A helical minibinder against aminoglycoside-2''-adenylyltransferase

The target is an aminoglycoside-2''-adenylyltransferase from Bacillales, an enzyme that inactivates aminoglycoside antibiotics. The chain used here may represent only one domain. All structures and binding effects described below are computed predictions, and none has been measured.

Target sequence: MKKLISQAYTLLNEHGFDWSICGGAAIDLYLGRQTRIHKDLDIAVFWEDRNLIIDLMLSSGWRVLQACGGGVVHELNKKQDEKFEKRNLFCFTVNEHRVKLEAIGQDKYRFGLEKVEQQYFTYVEFLFNERNYGNFFLLGETKIKRELKKSILSSSDGVPYLAPEIVLFYKSSYLDGSDADYHNQDFDSALKCFSL

Starting binder, 78 residues: KIFRFLRRFLRLLAELGSSDDEEFREIAERVYDKLFEKFERVAESGDPEERKAFDKELIEEFLDLLYELMQIKAKEER

The predicted pose of the binder on its target:
């Protein structure tokens, strides 16, 4: 994981947008140790920066796919003439062999990812968030807000990461419309990993 | 939806309250007392705006609780 974070930092830093490590890797950065094996690296970004992010990834030789729901993704070729929902981006290089795509027409694919530990920085997911006037917003339209300065932290090495309470909150299956029992189980398991 | 969230919140407080760690038990008691005060206010009010505010206050208290728990964990890991 540490090598993947260093490679992500090299690619993403100083391109005019704010980014942070999120998910379980952010918990590790906060605690200063690896708590478990993390299979993927997730990056929190802001929706206003989506074009900068897409341009960077395409110009760096990555494929860029946006989630459409239902396990379907739409490949982007630097077009954003259409109004997209604020859905995550999946980006990967030609060297990423865990990704499986089944073409279903019109630059759309059924997306699959083999659940094995990532060995090289050849895949990344960008999770879009909103901010405004010094606030970090959670739950979209619900307008739950945290102070932005406290929502993005920095490691001793200068790596930006999402505040752990925000990471755990999303793991709690607390989101509106997220009633699946597996989210509740994941939240309980995450807290037990920290001996709570 | 709020009931499912509240159930999880209360379950977490019960787990903290039964912990061998005195700091977790003290947090659980303090947060429970704050929630009880908020619940009493809404129950006495009858104002729909108080109920909306209560839902948001619950979420904010949960985020604050998670923040405190992570601070304790970070001290243990120094």
């Amino acid at each position: 994981m540490k090598k993947l974070i260093s490679q992500a930092y090299t690619l993403l830093n100083e391109h005019g947008f704010d980014w942070s490590i999120c998910g379980g890797a952010a918990i590790d950065l906060y605690l200063g140790r690896q708590t478990r094996i993390h299979k993927d690296l997730d990056i929190a970004v802001f929706w206003e920066d989506r074009n900068l992010i897409i341009d960077l990834m395409l110009s760096s030789g990555w494929r860029v796919l946006q989630a459409c729901g239902g396990g379907v993704v739409h490949e982007l070729n630097k077009k954003q003439d259409e109004k997209f929902e604020k859905r995550n981006l999946f980006c990967f290089t030609v060297n990423e062999h865990r990704v499986k795509l089944e073409a279903i027409g019109q630059d759309k694919y059924r997306f699959g990812l083999e659940k094995v530990e990532q060995q090289y920085f050849t895949y990344v997911e960008f999770l879009f968030n909103e901010r405004n006037y010094g606030n970090f917003f959670l739950l979209g339209e619900t307008k739950i807000k945290r102070e932005l300065k406290k929502s993005i932290l920095s490691s001793s090495d200068g790596v930006p990461y999402l505040a752990p309470e925000i990471v755990l909150f999303y793991k709690s299956s607390y989101l509106d419309g997220s009633d699946a029992d597996y989210h509740n189980q994941d939240f309980d398991s995450a807290l037990k990993c920290f001996s709570l | 939806k709020i009931f499912r969230f509240l159930r999880r919140f209360l379950r977490l407080l019960a787990e903290l309250g039964s912990s061998d760690d005195e700091e977790f038990r003290e947090i659980a008691e303090r947060v429970y007392d704050k929630l009880f005060e908020k619940f009493e206010r809404v129950a006495e009010s009858g104002d729909p705006e108080e109920r909306k505010a209560f839902d948001k206050e619950l979420i904010e208290e949960f985020l604050d609780l998670l923040y405190e728990l992570m601070q304790i964990k970070a001290k243990e890991e120094r």

The site is largely helical. Target residues L168, F169 and F187 offer a nonpolar surface that continues to Y30 and L31. Beside it, a short strand carries I144, K145 and R146, and loops supply the charged R33, E141 and K143.

The starting binder meets this site mainly with its third helix. Its I59, F62, L63 and L66 gather around target F169, its M70 lies against target Y30 and L31, and its E60 and D64 pair with target R146. The first helix contributes F5 and R8. Each variant is compared with the parent sequence, meaning the best design up to that point.

Under E77D, predicted affinity for the target holds about steady. E77, near the end of the binder's third helix, rests against target L31 and forms a salt bridge with R33. Aspartate keeps the charge but is a methylene shorter, and it loses the bridge and only grazes L31. This ion pair appears dispensable, although shifts around binder M70 may offset its loss. The substitution is not kept.

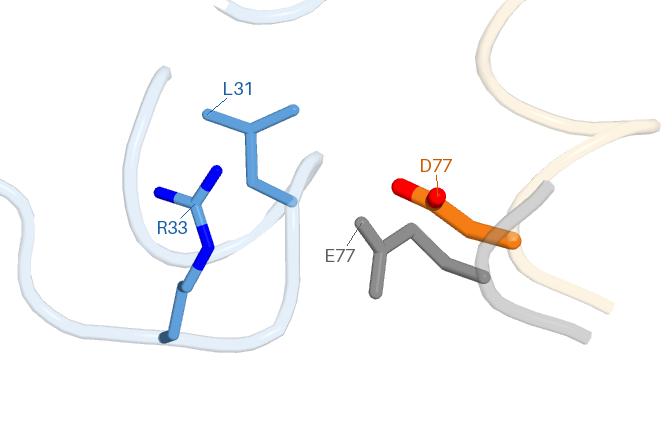
E77D beside target L31 and R33, with the old side chain in gray, the new one in orange and target residues in blue. The close-ups each come from a single predicted structure, whose polar contacts are dashed; the text counts only contacts that most of the models share.

The binder bearing L12A is predicted to engage the target about as tightly as the parent sequence does. L12, in the first helix, makes only glancing contact with target L191, and alanine does the same, so there is probably little interface to lose by trimming it. The parent sequence is unchanged.

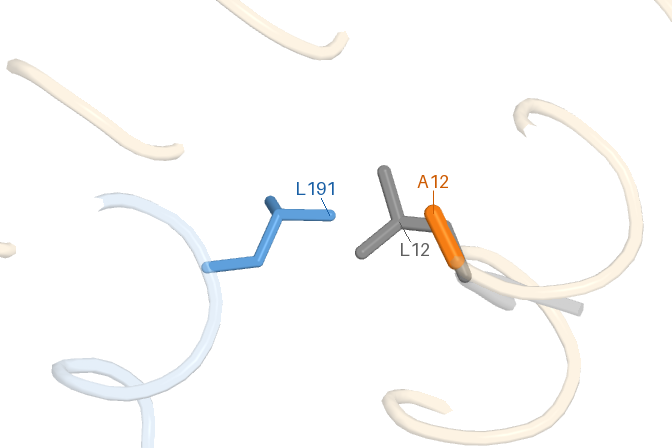
L12A beside target L191.

For L63Y, the computed verdict is greatly worsened binding. In the parent sequence, this third-helix leucine sits against target R146 and F169, whereas the variant cannot be placed reliably on the target. A plausible reading is that the longer, rigid phenol does not fit the space between the target's strand and helix.

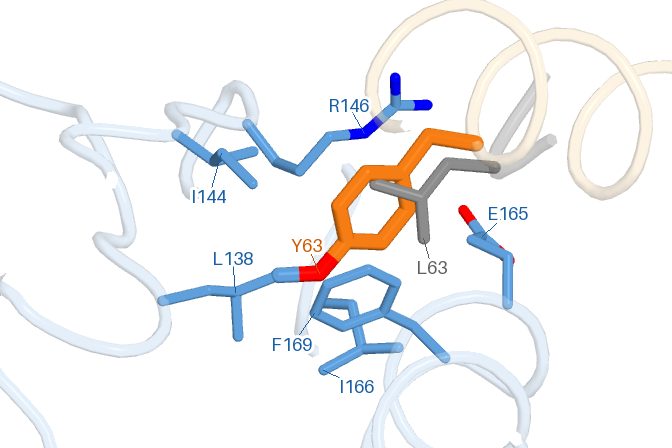
L63Y among target L138, I144, R146, E165, I166 and F169.

E60A leaves the design a weaker binder in the prediction. Alanine cannot make the salt bridge that joins binder E60 to target R146, and no dependable bound arrangement emerges. The likely cost is the removal of a polar link to the strand with nothing to replace it. E60 stays in the parent sequence.

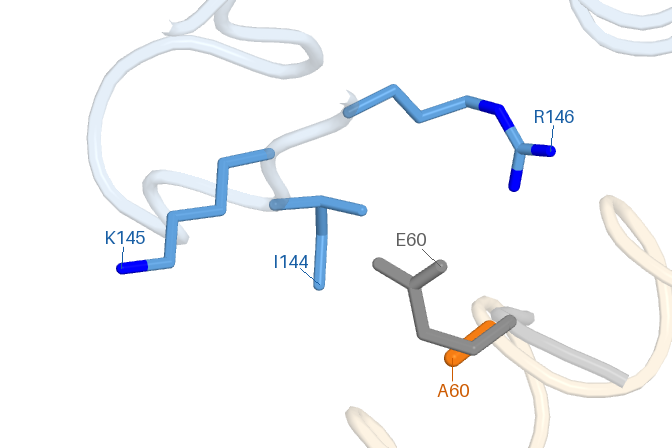
E60A beside target I144, K145 and R146.

Under L63W, predicted affinity falls sharply. The leucine's contacts with target R146 and F169 have no clear successors, because the variant's position on the target is uncertain. Tryptophan is hydrophobic but much bulkier, which suggests that nonpolar character alone is insufficient here. The variant is set aside.

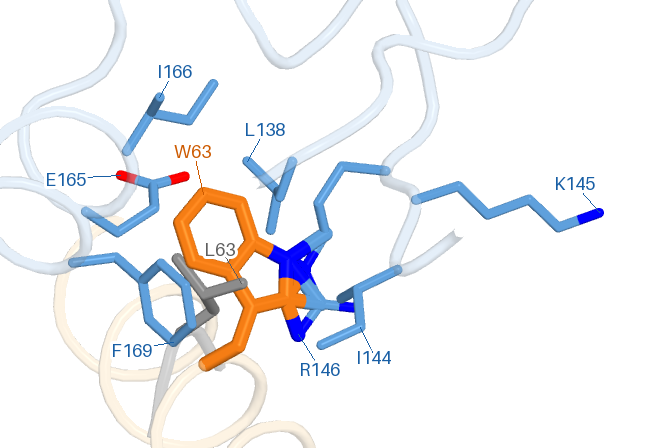
L63W among target L138, I144, R146, E165, F169 and their neighbours.

The binder bearing E60N is predicted to engage the target more tightly than the parent sequence does. The salt bridge to target R146 gives way to hydrogen bonds with the backbone of target K143 and K145. Binder K56 also gains contact with target K143 and a salt bridge with E141. An amide can both donate and accept hydrogen bonds, which suits exposed backbone at a strand edge. Taken with the alanine result, this implies that position 60 benefits from a polar attachment but needs no charge. E60N is carried forward.

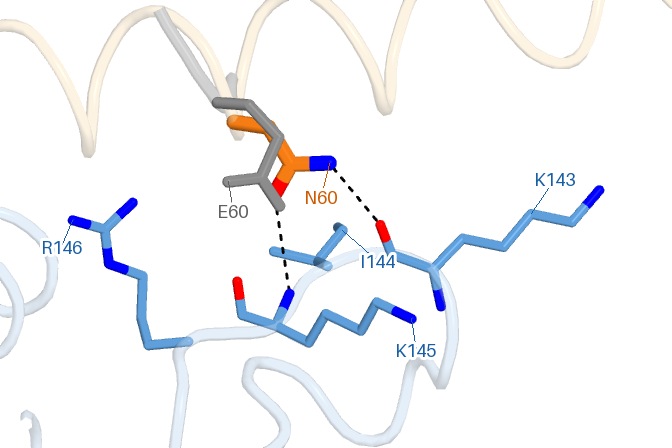
E60N beside target K143, I144, K145 and R146.

For R4Q, the modelled verdict is much poorer binding. R4, in the binder's first helix, has no persistent contact with the target in the parent sequence, yet the glutamine variant has no well-defined binding mode. The contacts do not explain this result. R4 is retained.

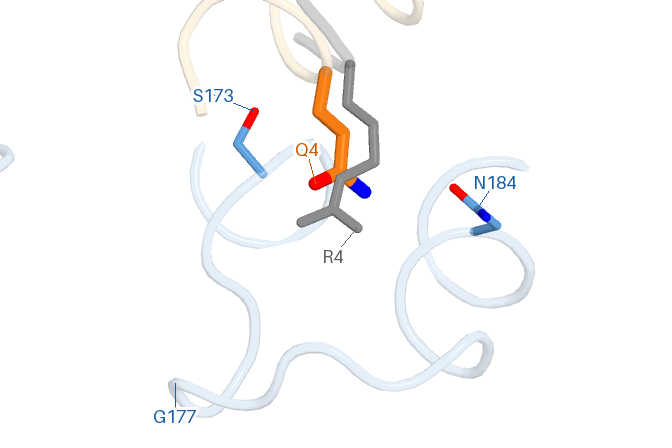
R4Q with target S173, G177 and N184.

L63Q is predicted to leave the design a far weaker binder. In the current parent sequence, L63 nestles among target L138, R146, E165 and F169, while the variant yields no trustworthy complex. Glutamine is close to leucine in size, so bulk is an unlikely cause. More probably, its amide gives up water without finding good hydrogen-bond partners. Leucine stays.

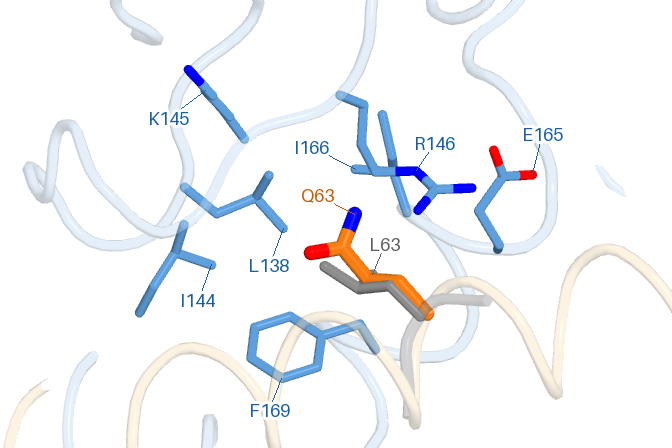
L63Q laid onto the earlier design's pose, among target residues including L138, R146, E165 and F169.

Under R11Y, computed affinity goes up by a large margin. R11, in the first helix, forms a salt bridge with target D188, whereas the tyrosine has no lasting partner on the target. The gains appear nearby: binder F5 now meets target L139 and S173, and binder R8 meets target S172. Meanwhile, binder L16 and F62 lose touch with target L196 and F187, respectively. The first helix may settle more favorably, but the tyrosine's own contacts do not account for the gain. R11Y joins E60N in the parent sequence.

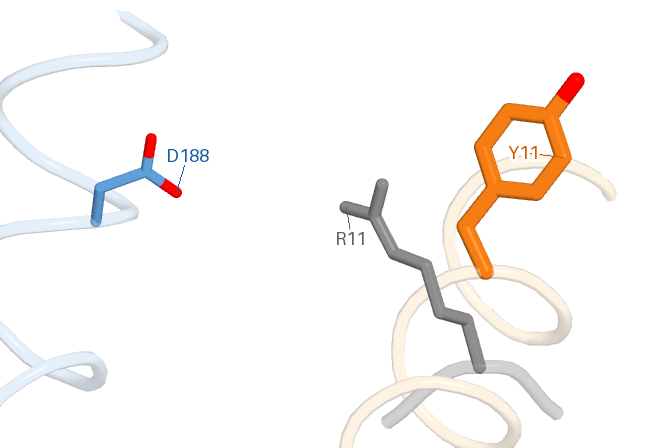
R11Y with target D188.

The binder bearing E15V is expected to engage the target far less tightly than the parent sequence does. E15, further along the first helix, only brushes target S195. Valine lies against target L196, as binder L16 and F24 now do, but the contacts that F5 and R8 acquired with R11Y disappear. The new nonpolar cluster may draw the helix away from a better seating. The substitution is dropped.

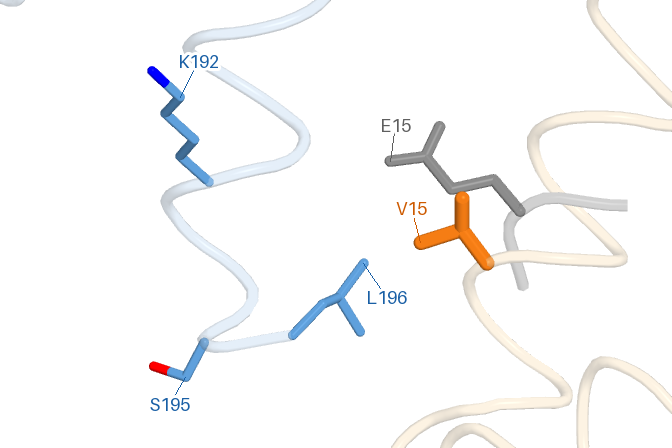
E15V beside target K192, S195 and L196.

For K73R, the predicted verdict is improved binding. Both side chains, late in the third helix, touch target L31 and C193, and both lie near the like charge of target R33. Arginine gives up contact with target F194 but forms hydrogen bonds to the backbone of S189 and A190. Its longer reach and broad guanidinium group suit backbone carbonyls, which probably explains the gain at unchanged charge. K73R is carried forward.

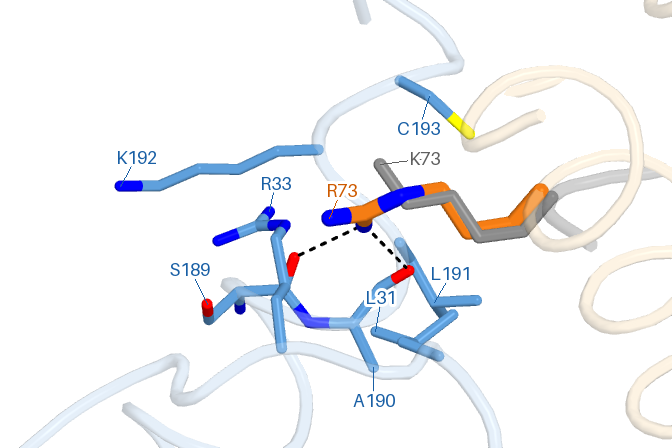
K73R among target residues including L31, R33, S189, A190 and C193.

L63R leaves the design a much weaker binder by prediction. Where leucine fits against target L138, R146, E165 and F169, the arginine variant cannot be positioned with confidence. Although E165 offers a possible partner, a long cation would probably be crowded, partly stripped of water and repelled by R146. The parent sequence keeps L63.

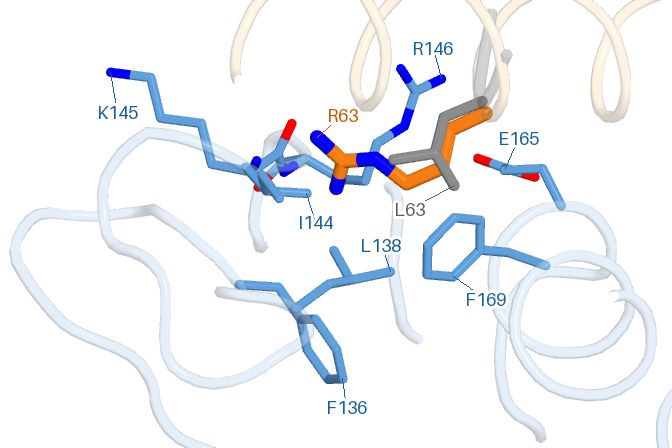
L63R laid onto the earlier design's pose, among target residues including F136, L138, R146, E165 and F169.

Under K56I, modelled affinity stays roughly level. K56, early in the third helix, lies along target E141, K143 and I144 and pairs with the charge of E141. Isoleucine still touches E141 and K143 but loses I144 and the salt bridge, while binder R8 gains a bridge to target D188. Either the lysine's ion pair is worth little or the changes cancel. The substitution is not adopted.

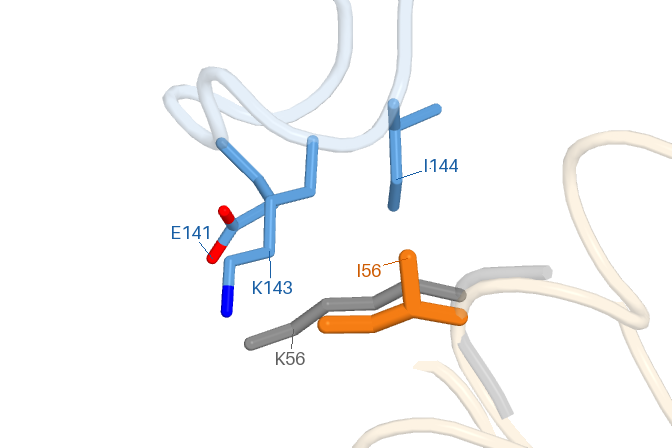
K56I beside target E141, K143 and I144.

The binder bearing F62L is predicted to hold the target far less tightly than the parent sequence does. F62, in the third helix, presses against target F169 and S172, and with leucine in its place the bound geometry is unresolved. The broad aromatic ring probably supplies a fit against F169 that a smaller, branched side chain cannot reproduce. F62 remains.

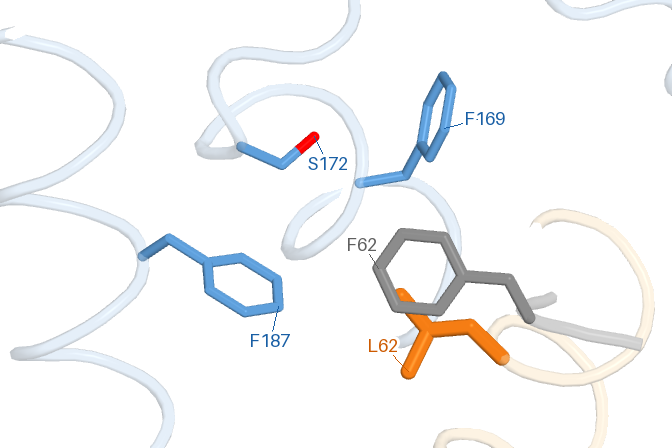
F62L with target F169, S172 and F187.

For M70L, the computed verdict is greatly weakened binding. M70, in the third helix, reaches among target Y30, L31, P164, L168 and A190. Leucine preserves the backbone hydrogen bond to Y30 but exchanges L31 and L168 for target E165 and L191. Binder R73 also loses its hydrogen bond to target A190, and binder A74 parts from target Y30. Flexible, unbranched methionine seems to enter a space that leucine cannot occupy without disturbing its neighbours. The variant is not kept.

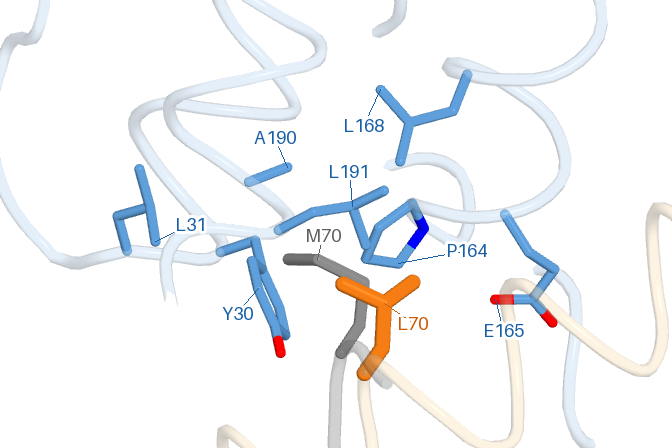
M70L among target Y30, L31, P164, E165, L168, A190 and L191.

The best design overall carries E60N, R11Y and K73R. It is predicted to bind far better than the starting binder, and its interface is modelled with confidence.

Final binder: KIFRFLRRFLYLLAELGSSDDEEFREIAERVYDKLFEKFERVAESGDPEERKAFDKELINEFLDLLYELMQIRAKEER

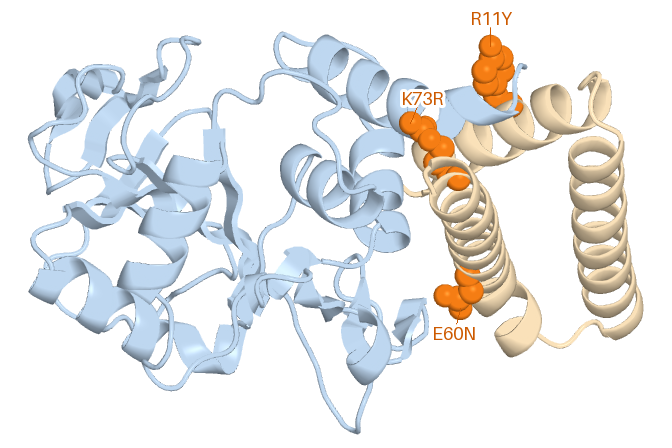
The final complex, with the target in pale blue, the binder in pale orange and the side chains changed by R11Y, E60N and K73R as orange spheres.

Against this target, the predictions favor a helix with a closely fitted nonpolar face: an aromatic ring at binder position 62 against target F169, leucine at 63 between that residue and the strand, and methionine at 70 reaching target Y30, L31 and L168. On either side, they favor side chains that hydrogen-bond to the target's backbone, namely asparagine at 60 and arginine at 73. In the first helix, they favor tyrosine at 11 and arginine at 4, for reasons that remain unclear, and a seating that keeps binder F5 and R8 against target S173 and S172.

Binder positions 12, 56 and 77 tolerate the substitutions tried, even where a salt bridge is lost. The predictions disfavor bulky aromatic, polar or positively charged residues at 63, leucine at 62 or 70, alanine at 60, glutamine at 4, and valine at 15 despite the nonpolar contact it adds.